The target is E3 ubiquitin-protein ligase RNF181, isoform X2, from Marmota: MDLEDLGLVVDWDHHLPPPAAKAVVESLPRTVISGSQAELKCPVCLLEFEEQETVIEMPCHHLFHSNCILPWLSKTNSCPLCRHELPTDDDTYEEHRRDKARKQQQQHRLENLHGAMYT

The starting binder is a nanobody, numbered sequentially along its chain: EVQLVESGGGLVEAGGSLRLSCVASGLTDYYYLEAWFRQVPGQEREFVSHILGIGIPTYYADSVKGRFTISRDNAKNAMYLQMNELKPDDTAVYYCAAKDLSGNLGRDESDYEFWGQGTQVTVSS

In silico complex, binder last:
Amino acid sequence: MDLEDLGLVVDWDHHLPPPAAKAVVESLPRTVISGSQAELKCPVCLLEFEEQETVIEMPCHHLFHSNCILPWLSKTNSCPLCRHELPTDDDTYEEHRRDKARKQQQQHRLENLHGAMYT
Amino acid sequence: EVQLVESGGGLVEAGGSLRLSCVASGLTDYYYLEAWFRQVPGQEREFVSHILGIGIPTYYADSVKGRFTISRDNAKNAMYLQMNELKPDDTAVYYCAAKDLSGNLGRDESDYEFWGQGTQVTVSS
């Protein structure tokens, strides 16, 4: 018996990626807005941050209101601005990500070989 | 190429409801911000509401908050604006618009790349 027979295999190429891992979201830095940071905008609501409010920082260093980014991360795992992905708790999706990365590296090698053939 | 097509406009009595639709093609992922704007002749287009491509979160102009609801059906690649408790002041041409967030974070009409043709909403007193 395998996962396909049970209907547990998801075609991630045609699905929204799963939510970011709960522990990862809980560990995201929370910082207090000060100084020139109050001139920055939240990429989701497009409103400027307020002095002294607490915001969430993604590993890509983009800042968000918690009420903007947390609903997004409850549905998928990426930065809405630059598409940087957080880890998920879904092992099949994480395998898909690794496989996609291998395919992209293989494509780069083929493109480099093709170019060398014409030099 | 991104194309946006509005529908659902019409004439309605004050206090009534309408639902606008915007069907998109060419949006290839979930990283577009989609919005409704409206325009009274002789004025600039006014922001009404926006939604991110996965259907959350949403944001509303103060003048429509509590009366209008924006939503998205990703299977149909469609955005909707449910307009309740309509007032004569809501009379306008309504446009759907889209922008890639990686471009800029402005909220004005000049910051949106793609526009529909508009659909007329007329609210009679």
């Amino acid at each position: 018996m395998d996962l396909e027979d049970l209907g547990l295999v998801v075609d991630w190429d045609h699905h929204l990626p799963p939510p970011a891992a709960k522990a990862v979201v809980e560990s995201l830095p929370r910082t207090v807005i000060s100084g020139s940071q109050a001139e920055l905008k939240c990429p989701v609501c497009l409103l400027e941050f307020e002095e002294q409010e607490t915001v969430i920082e993604m590993p890509c260093h983009h800042l968000f209101h918690s009420n903007c980014i947390l609903p997004w991360l409850s549905k998928t795992n990426s930065c809405p601005l630059c598409r940087h992905e957080l880890p998920t708790d879904d092992d099949t999706y994480e395998e898909h990500r690794r496989d996609k990365a291998r395919k992209q590296q293989q494509q780069h090698r083929l493109e480099n070989l093709h170019g060398a053939m014409y030099t | 190429e991104v194309q946006l097509v509005e529908s659902g406009g019409g004439l309605v009595e004050a206090g009534g409801s309408l639902r606008l639709s915007c069907v998109a093609s060419g949006l290839t992922d979930y990283y577009y911000l989609e919005a409704w704007f409206r325009q009274v002749p002789g004025q600039e287009r006014e922001f009404v509401s926006h939604i991110l491509g996965i259907g959350i979160p949403t944001y509303y102009a103060d003048s429509v908050k509590g009366r209008f609801t924006i939503s998205r059906d990703n299977a149909k690649n469609a955005m909707y604006l449910q307009m309740n408790e309509l007032k004569p002041d809501d009379t306008a041409v309504y446009y759907c618009a889209a922008k890639d967030l990686s471009g800029n974070l402005g909220r004005d009409e000049s910051d949106y790349e793609f526009w529909g043709q508009g659909t007329q909403v007329t609210v009679s007193s």

All structures and binding outcomes here are computed predictions, and none has been measured.

Is I56Q an upgrade over the starting binder? No, it is predicted to be a downgrade. In the binder's CDR2 loop, I56 rests against P71 and K75 on a target helix. Glutamine only grazes these two and the neighbouring W72. A proline ring and the carbon stem of a lysine offer a largely nonpolar surface, which probably suits a branched hydrocarbon better than a flexible amide. The starting binder remains the current lead.

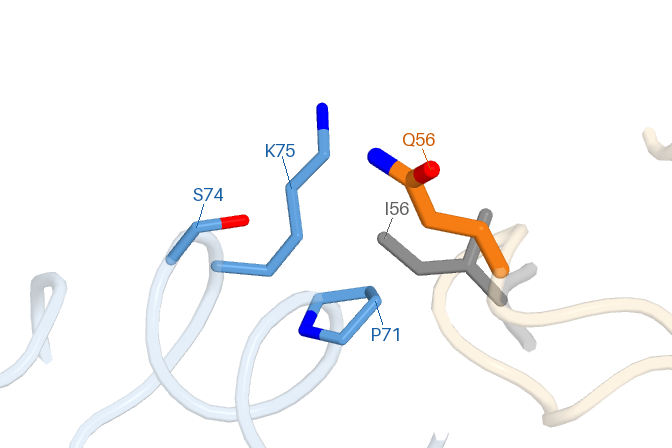
I56Q near target P71, S74 and K75, with the old side chain in gray, the new one in orange and target residues in blue. In every panel, a dashed line is a polar contact in that particular model; the discussion ignores those that don't recur across predictions.

True or false: H50N would impair recognition of the target. True, predicted recognition is severely impaired. H50, in CDR2, hydrogen-bonds to the backbone of target V44 and packs against C45 and L46. With asparagine, the model finds no reliable way to place the binder. Asparagine can also form hydrogen bonds, but it is shorter and has no ring, so it may be unable to supply both the bond and the packing. H50 stays.

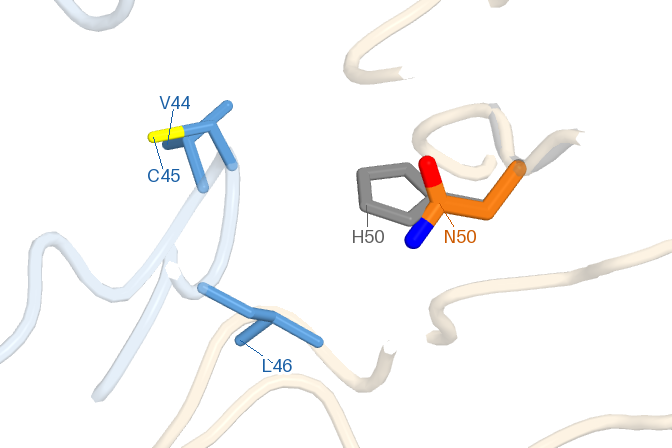
H50N, laid onto the earlier design's pose, with target V44, C45 and L46.

Does I56F raise binding? It doesn't; it lowers predicted binding. Isoleucine's contacts with target P71 and K75 give way to an uncertain binding arrangement, so no new contacts can be trusted. Phenylalanine is hydrophobic too, which suggests that this position also depends on shape, and that a broad, flat ring fits the helix poorly. The current lead keeps I56.

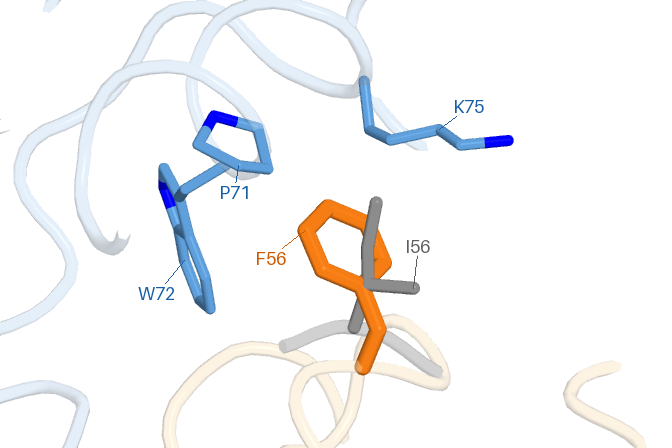
I56F beside target P71, W72 and K75.

Before D29S goes on the order sheet, does it hurt binding? No, it is essentially neutral in the prediction. D29, in CDR1, forms a salt bridge with target R83, whereas the short, uncharged serine hardly reaches that arginine. The bridge therefore seems to add little, perhaps because water competes for both charges. With nothing gained, D29 is retained.

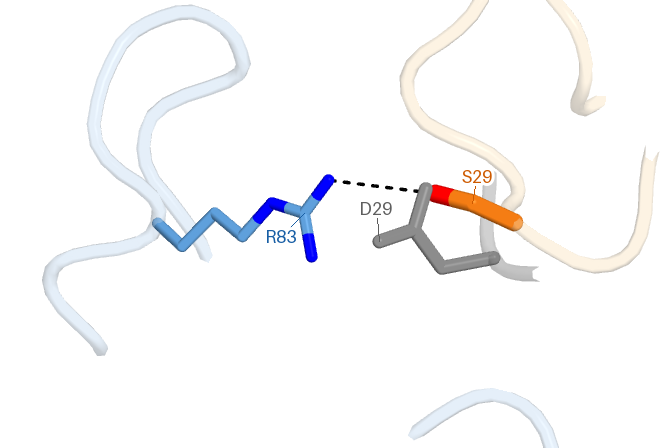
D29S with target R83.

Say we engineer L105F into the binder. Gain, loss or no real change? No real change in predicted binding. L105, in CDR3, lies against target loop residues K41, P43 and L46. Phenylalanine keeps K41 but trades the other two for L81. One set of nonpolar contacts appears to serve about as well as the other, and the current lead is unchanged.

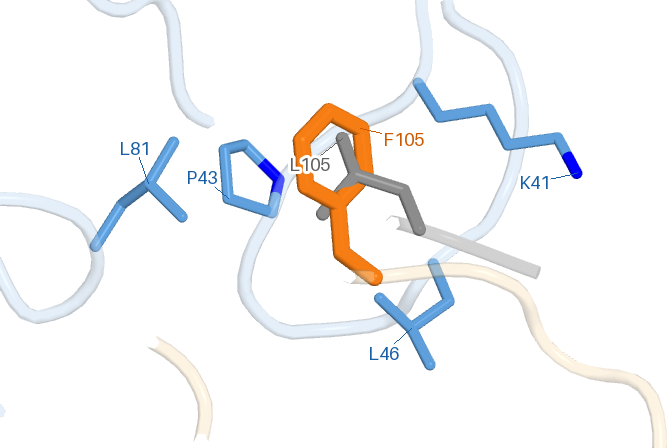
L105F among target K41, P43, L46 and L81.

Does E113D favour binding or disfavour it? The prediction is that it favours it. Neither glutamate nor aspartate at this CDR3 position makes lasting contact with the target, so the contacts do not explain the gain. The mutation keeps the negative charge on a side chain one carbon shorter, and an indirect effect on the loop's shape is only a guess. This candidate becomes the current lead.

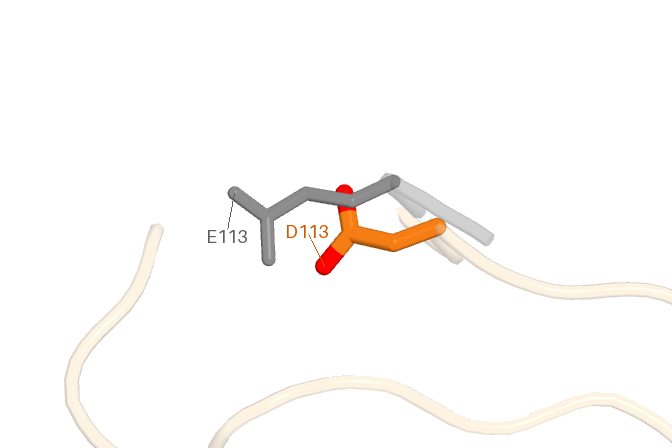
E113D, with no target residue close enough to be drawn.

Is I54T an upgrade over the current lead? Yes, it is a predicted upgrade. I54, in CDR2, touches target L16 as well as W72 and K75 on the helix. In this candidate, threonine holds on to W72 and K75. It branches close to the backbone, as isoleucine does, but is smaller and carries a hydroxyl group, so it may settle against the helix with less crowding. The current lead now carries E113D + I54T.

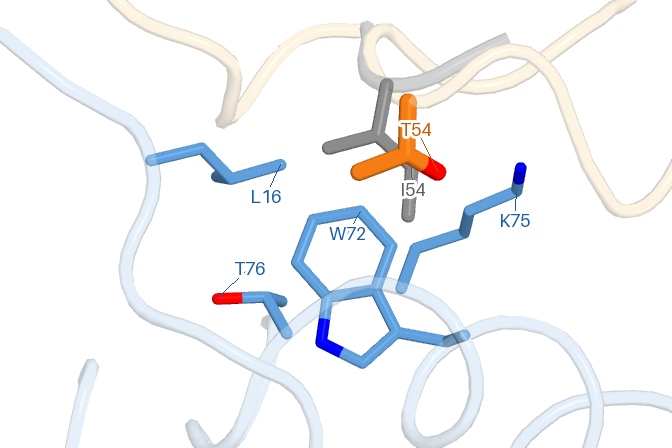
I54T with target L16, W72, K75 and T76.

True or false: L101F would impair recognition of the target. True, and the predicted damage is large. In the current lead, L101 of CDR3 nestles against target W72 and P80. With phenylalanine there, the complex can no longer be modelled with confidence. A plausible reading is that leucine fits the space beside the tryptophan and proline rings, while a larger, rigid ring cannot sit the same way. L101 is kept.

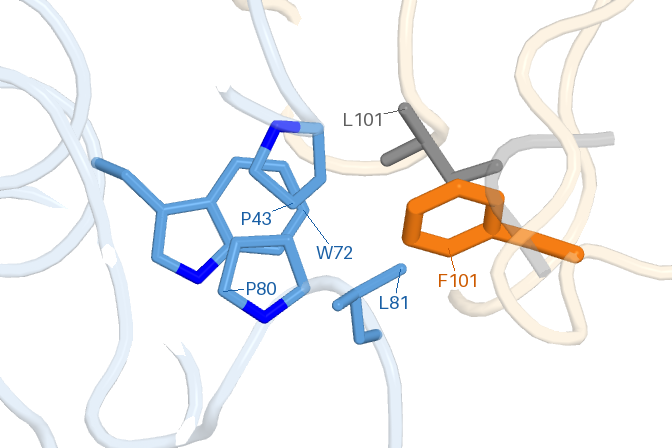
L101F near target P43, W72, P80 and L81.

Does T54Y raise binding? It doesn't; it lowers predicted binding sharply. Threonine sits against target W72 and K75, but tyrosine leaves both and touches L16. The disturbance spreads along the binder: L101 loses target W72, R107 loses target L47, and Y59 shifts from target C68 to L47. This suggests that the ring is too bulky for the site and nudges the whole binder out of position. T54 stays.

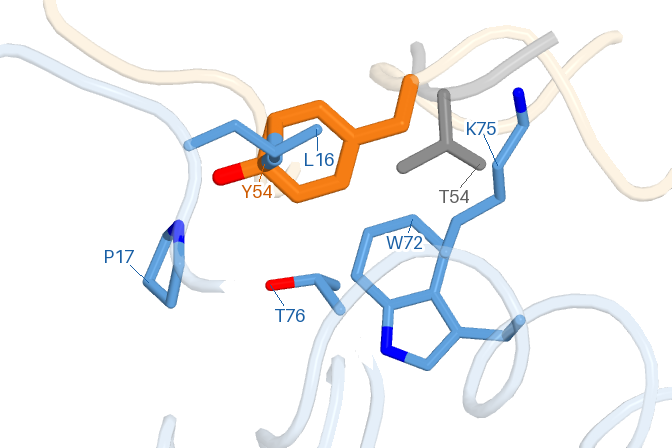
T54Y with target L16, P17, W72, K75 and T76.

Before T54L goes on the order sheet, does it hurt binding? Yes, predicted binding suffers badly. Leucine keeps threonine's contact with target W72, gives up K75, and reaches L16 and T76. Elsewhere, binder P57 comes off target P71, and binder L101 again comes off W72. Leucine is the same size as the original isoleucine but branches farther from the backbone, so its bulk may land where it prevents neighbouring residues from seating. The current lead keeps threonine.

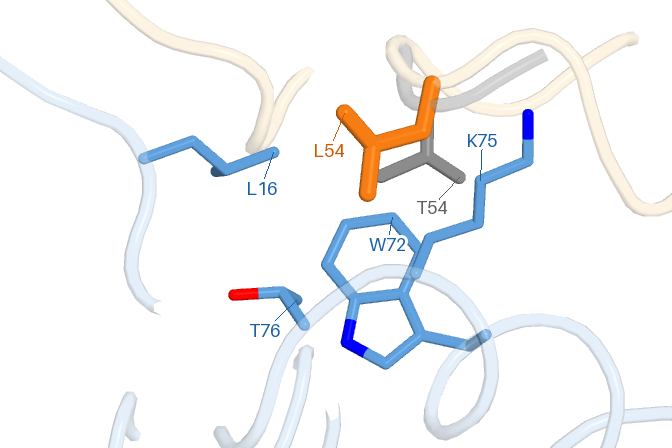
T54L with target L16, W72, K75 and T76.

Say we engineer I56N into the binder. Gain, loss or no real change? A large predicted loss. Asparagine touches target P71 and K75 just as isoleucine does, so the contact partners alone do not account for it. The chemistry may: a polar amide gives up favourable contact with water when pressed against a nonpolar surface. Taken with glutamine and phenylalanine, this points to a need for a compact, aliphatic side chain, and I56 remains.

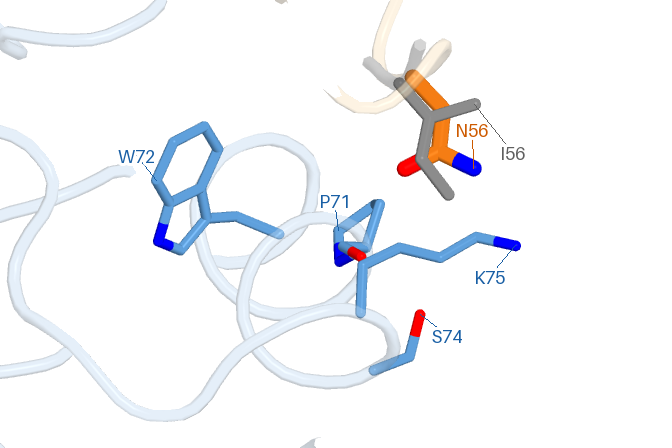
I56N beside target P71, W72, S74 and K75.

Does Y59R favour binding or disfavour it? It is predicted to disfavour it. In the current lead, Y59 of CDR2 covers target V44, C45 and C68, while arginine touches L47 instead. Binder K99 gains a contact with target L46, but H50 loses both that residue and its hydrogen bond to the V44 backbone. The backbone of binder L105 also loses a hydrogen bond to target K41. The tyrosine ring probably steadies this uncharged patch in a way that a flexible, charged chain cannot. Y59 is retained.

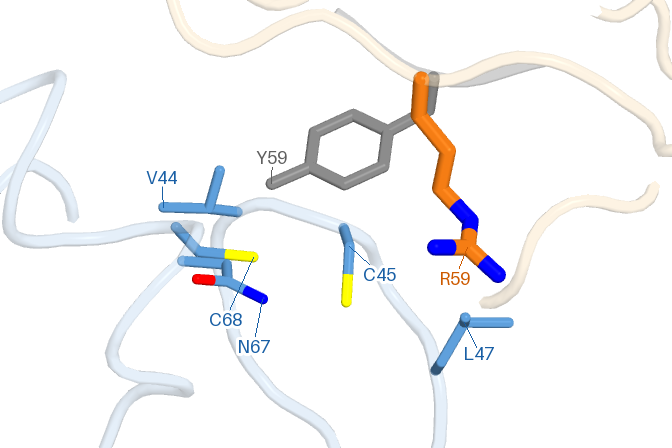
Y59R with target V44, C45, L47, N67 and C68.

Is Y31E an upgrade over the current lead? No, it is a steep predicted downgrade. Y31, in CDR1, packs against target W72, S78, P80 and R83, and hydrogen-bonds to S78. The glutamate candidate yields no dependable model of the complex. A negative charge near R83 might look attractive, but it apparently cannot replace a ring that combines broad packing with a well-placed hydrogen bond. Y31 stays.

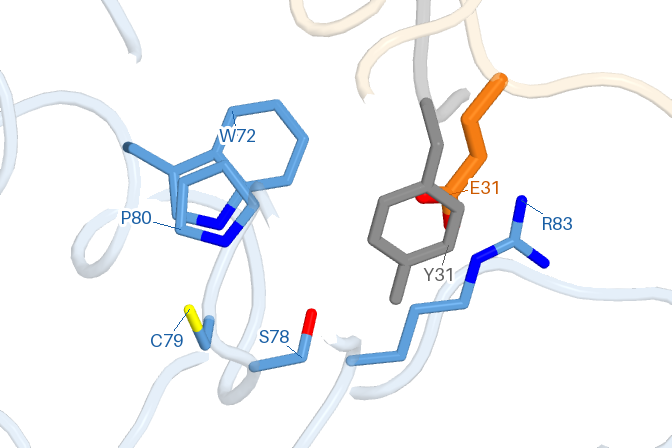
Y31E, laid onto the earlier design's pose, with target W72, S78, C79, P80 and R83.

True or false: L105S would impair recognition of the target. False, recognition is predicted to improve. Leucine packs against target K41, P43 and L46, and its backbone hydrogen-bonds to K41. Serine only brushes K41 and L46, but binder R107 gains a hydrogen bond to the backbone of target C45. Since phenylalanine is neutral here and serine helps, hydrophobic bulk seems unnecessary, and a small residue may let CDR3 settle so that R107 can make its bond. The current lead now carries E113D + I54T + L105S.

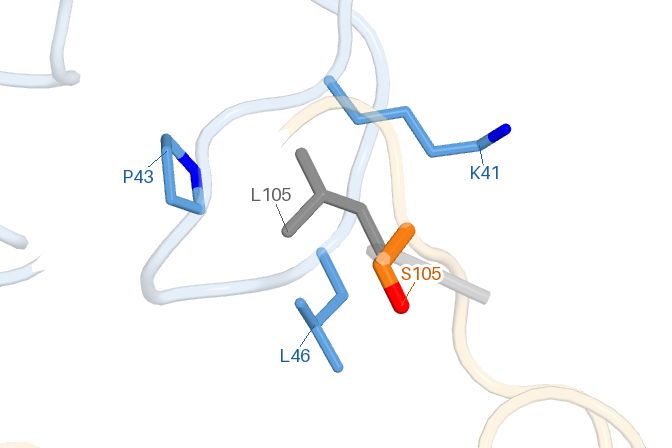
L105S with target K41, P43 and L46.

With S105 now in the same loop, does L101F raise binding? It doesn't; predicted binding falls a long way. This time the new contacts can be read: leucine touches target W72 and P80, whereas phenylalanine touches P80 and L81. The ring appears to turn away from the tryptophan, and L81 seems a poor substitute. Both backgrounds thus favour leucine, which the current lead keeps.

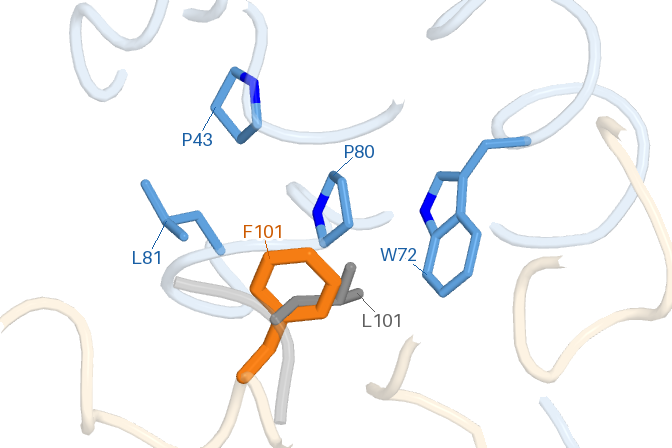
L101F in the S105 background, with target P43, W72, P80 and L81.

Before T54Y goes on the order sheet in this S105 background, does it hurt binding? Yes, predicted binding suffers heavily. Threonine here touches target L16, W72 and K75. Tyrosine retains L16 and K75 but loses W72, and binder L101 loses W72 as well. Every candidate that enlarges T54 breaks that L101 contact, which supports the inference that bulk here disturbs packing around the tryptophan. T54 stays.

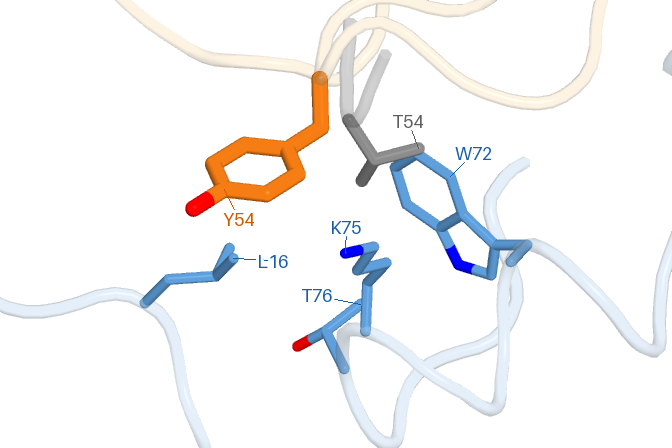
T54Y in the S105 background, with target L16, W72, K75 and T76.

The best design overall carries I54T + L105S + E113D. It is predicted to bind far better than the starting nanobody, and its interface is modelled with confidence.

Its sequence is: EVQLVESGGGLVEAGGSLRLSCVASGLTDYYYLEAWFRQVPGQEREFVSHILGTGIPTYYADSVKGRFTISRDNAKNAMYLQMNELKPDDTAVYYCAAKDLSGNSGRDESDYDFWGQGTQVTVSS

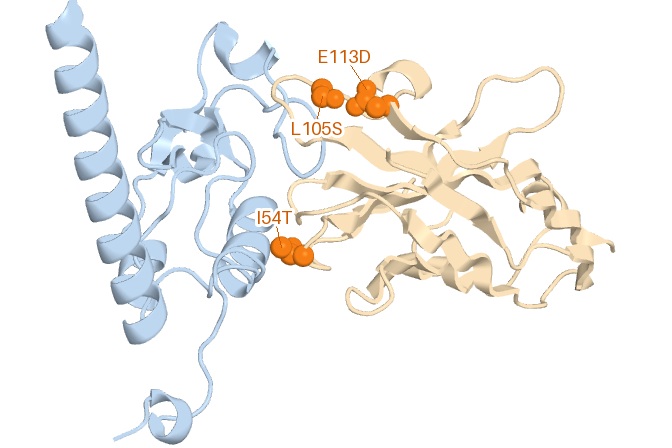
The whole final complex, with the target in pale blue, the binder in pale orange and the side chains that differ from the start as orange spheres.

The predictions favour a binder that fits closely around target W72 and P80 while hydrogen-bonding to the backbone of the target loop from K41 to C45. Around the tryptophan, they favour binder Y31 for its ring and its bond to target S78, leucine at 101, and a small threonine at 54, with L52 also in contact. Against target P71 and K75, the preference is for a compact, nonpolar isoleucine at binder position 56.

Along the target loop, the predictions favour binder H50 bonding to V44 and binder Y59 covering V44, C45 and C68. A small serine at binder position 105 does best, accompanied in the final model by hydrogen bonds from binder R107 to target C45 and from binder N104 to target K41. Aspartate is preferred at binder position 113 for reasons the contacts do not reveal, and the salt bridge from binder D29 appears optional.

The changes to avoid in the binder, on these predictions, are tyrosine or leucine at 54, phenylalanine at 56 or 101, amides at 50 or 56, and charged replacements for the tyrosines at 31 and 59. At this site, a well-fitted side chain seems to count for more than a larger one.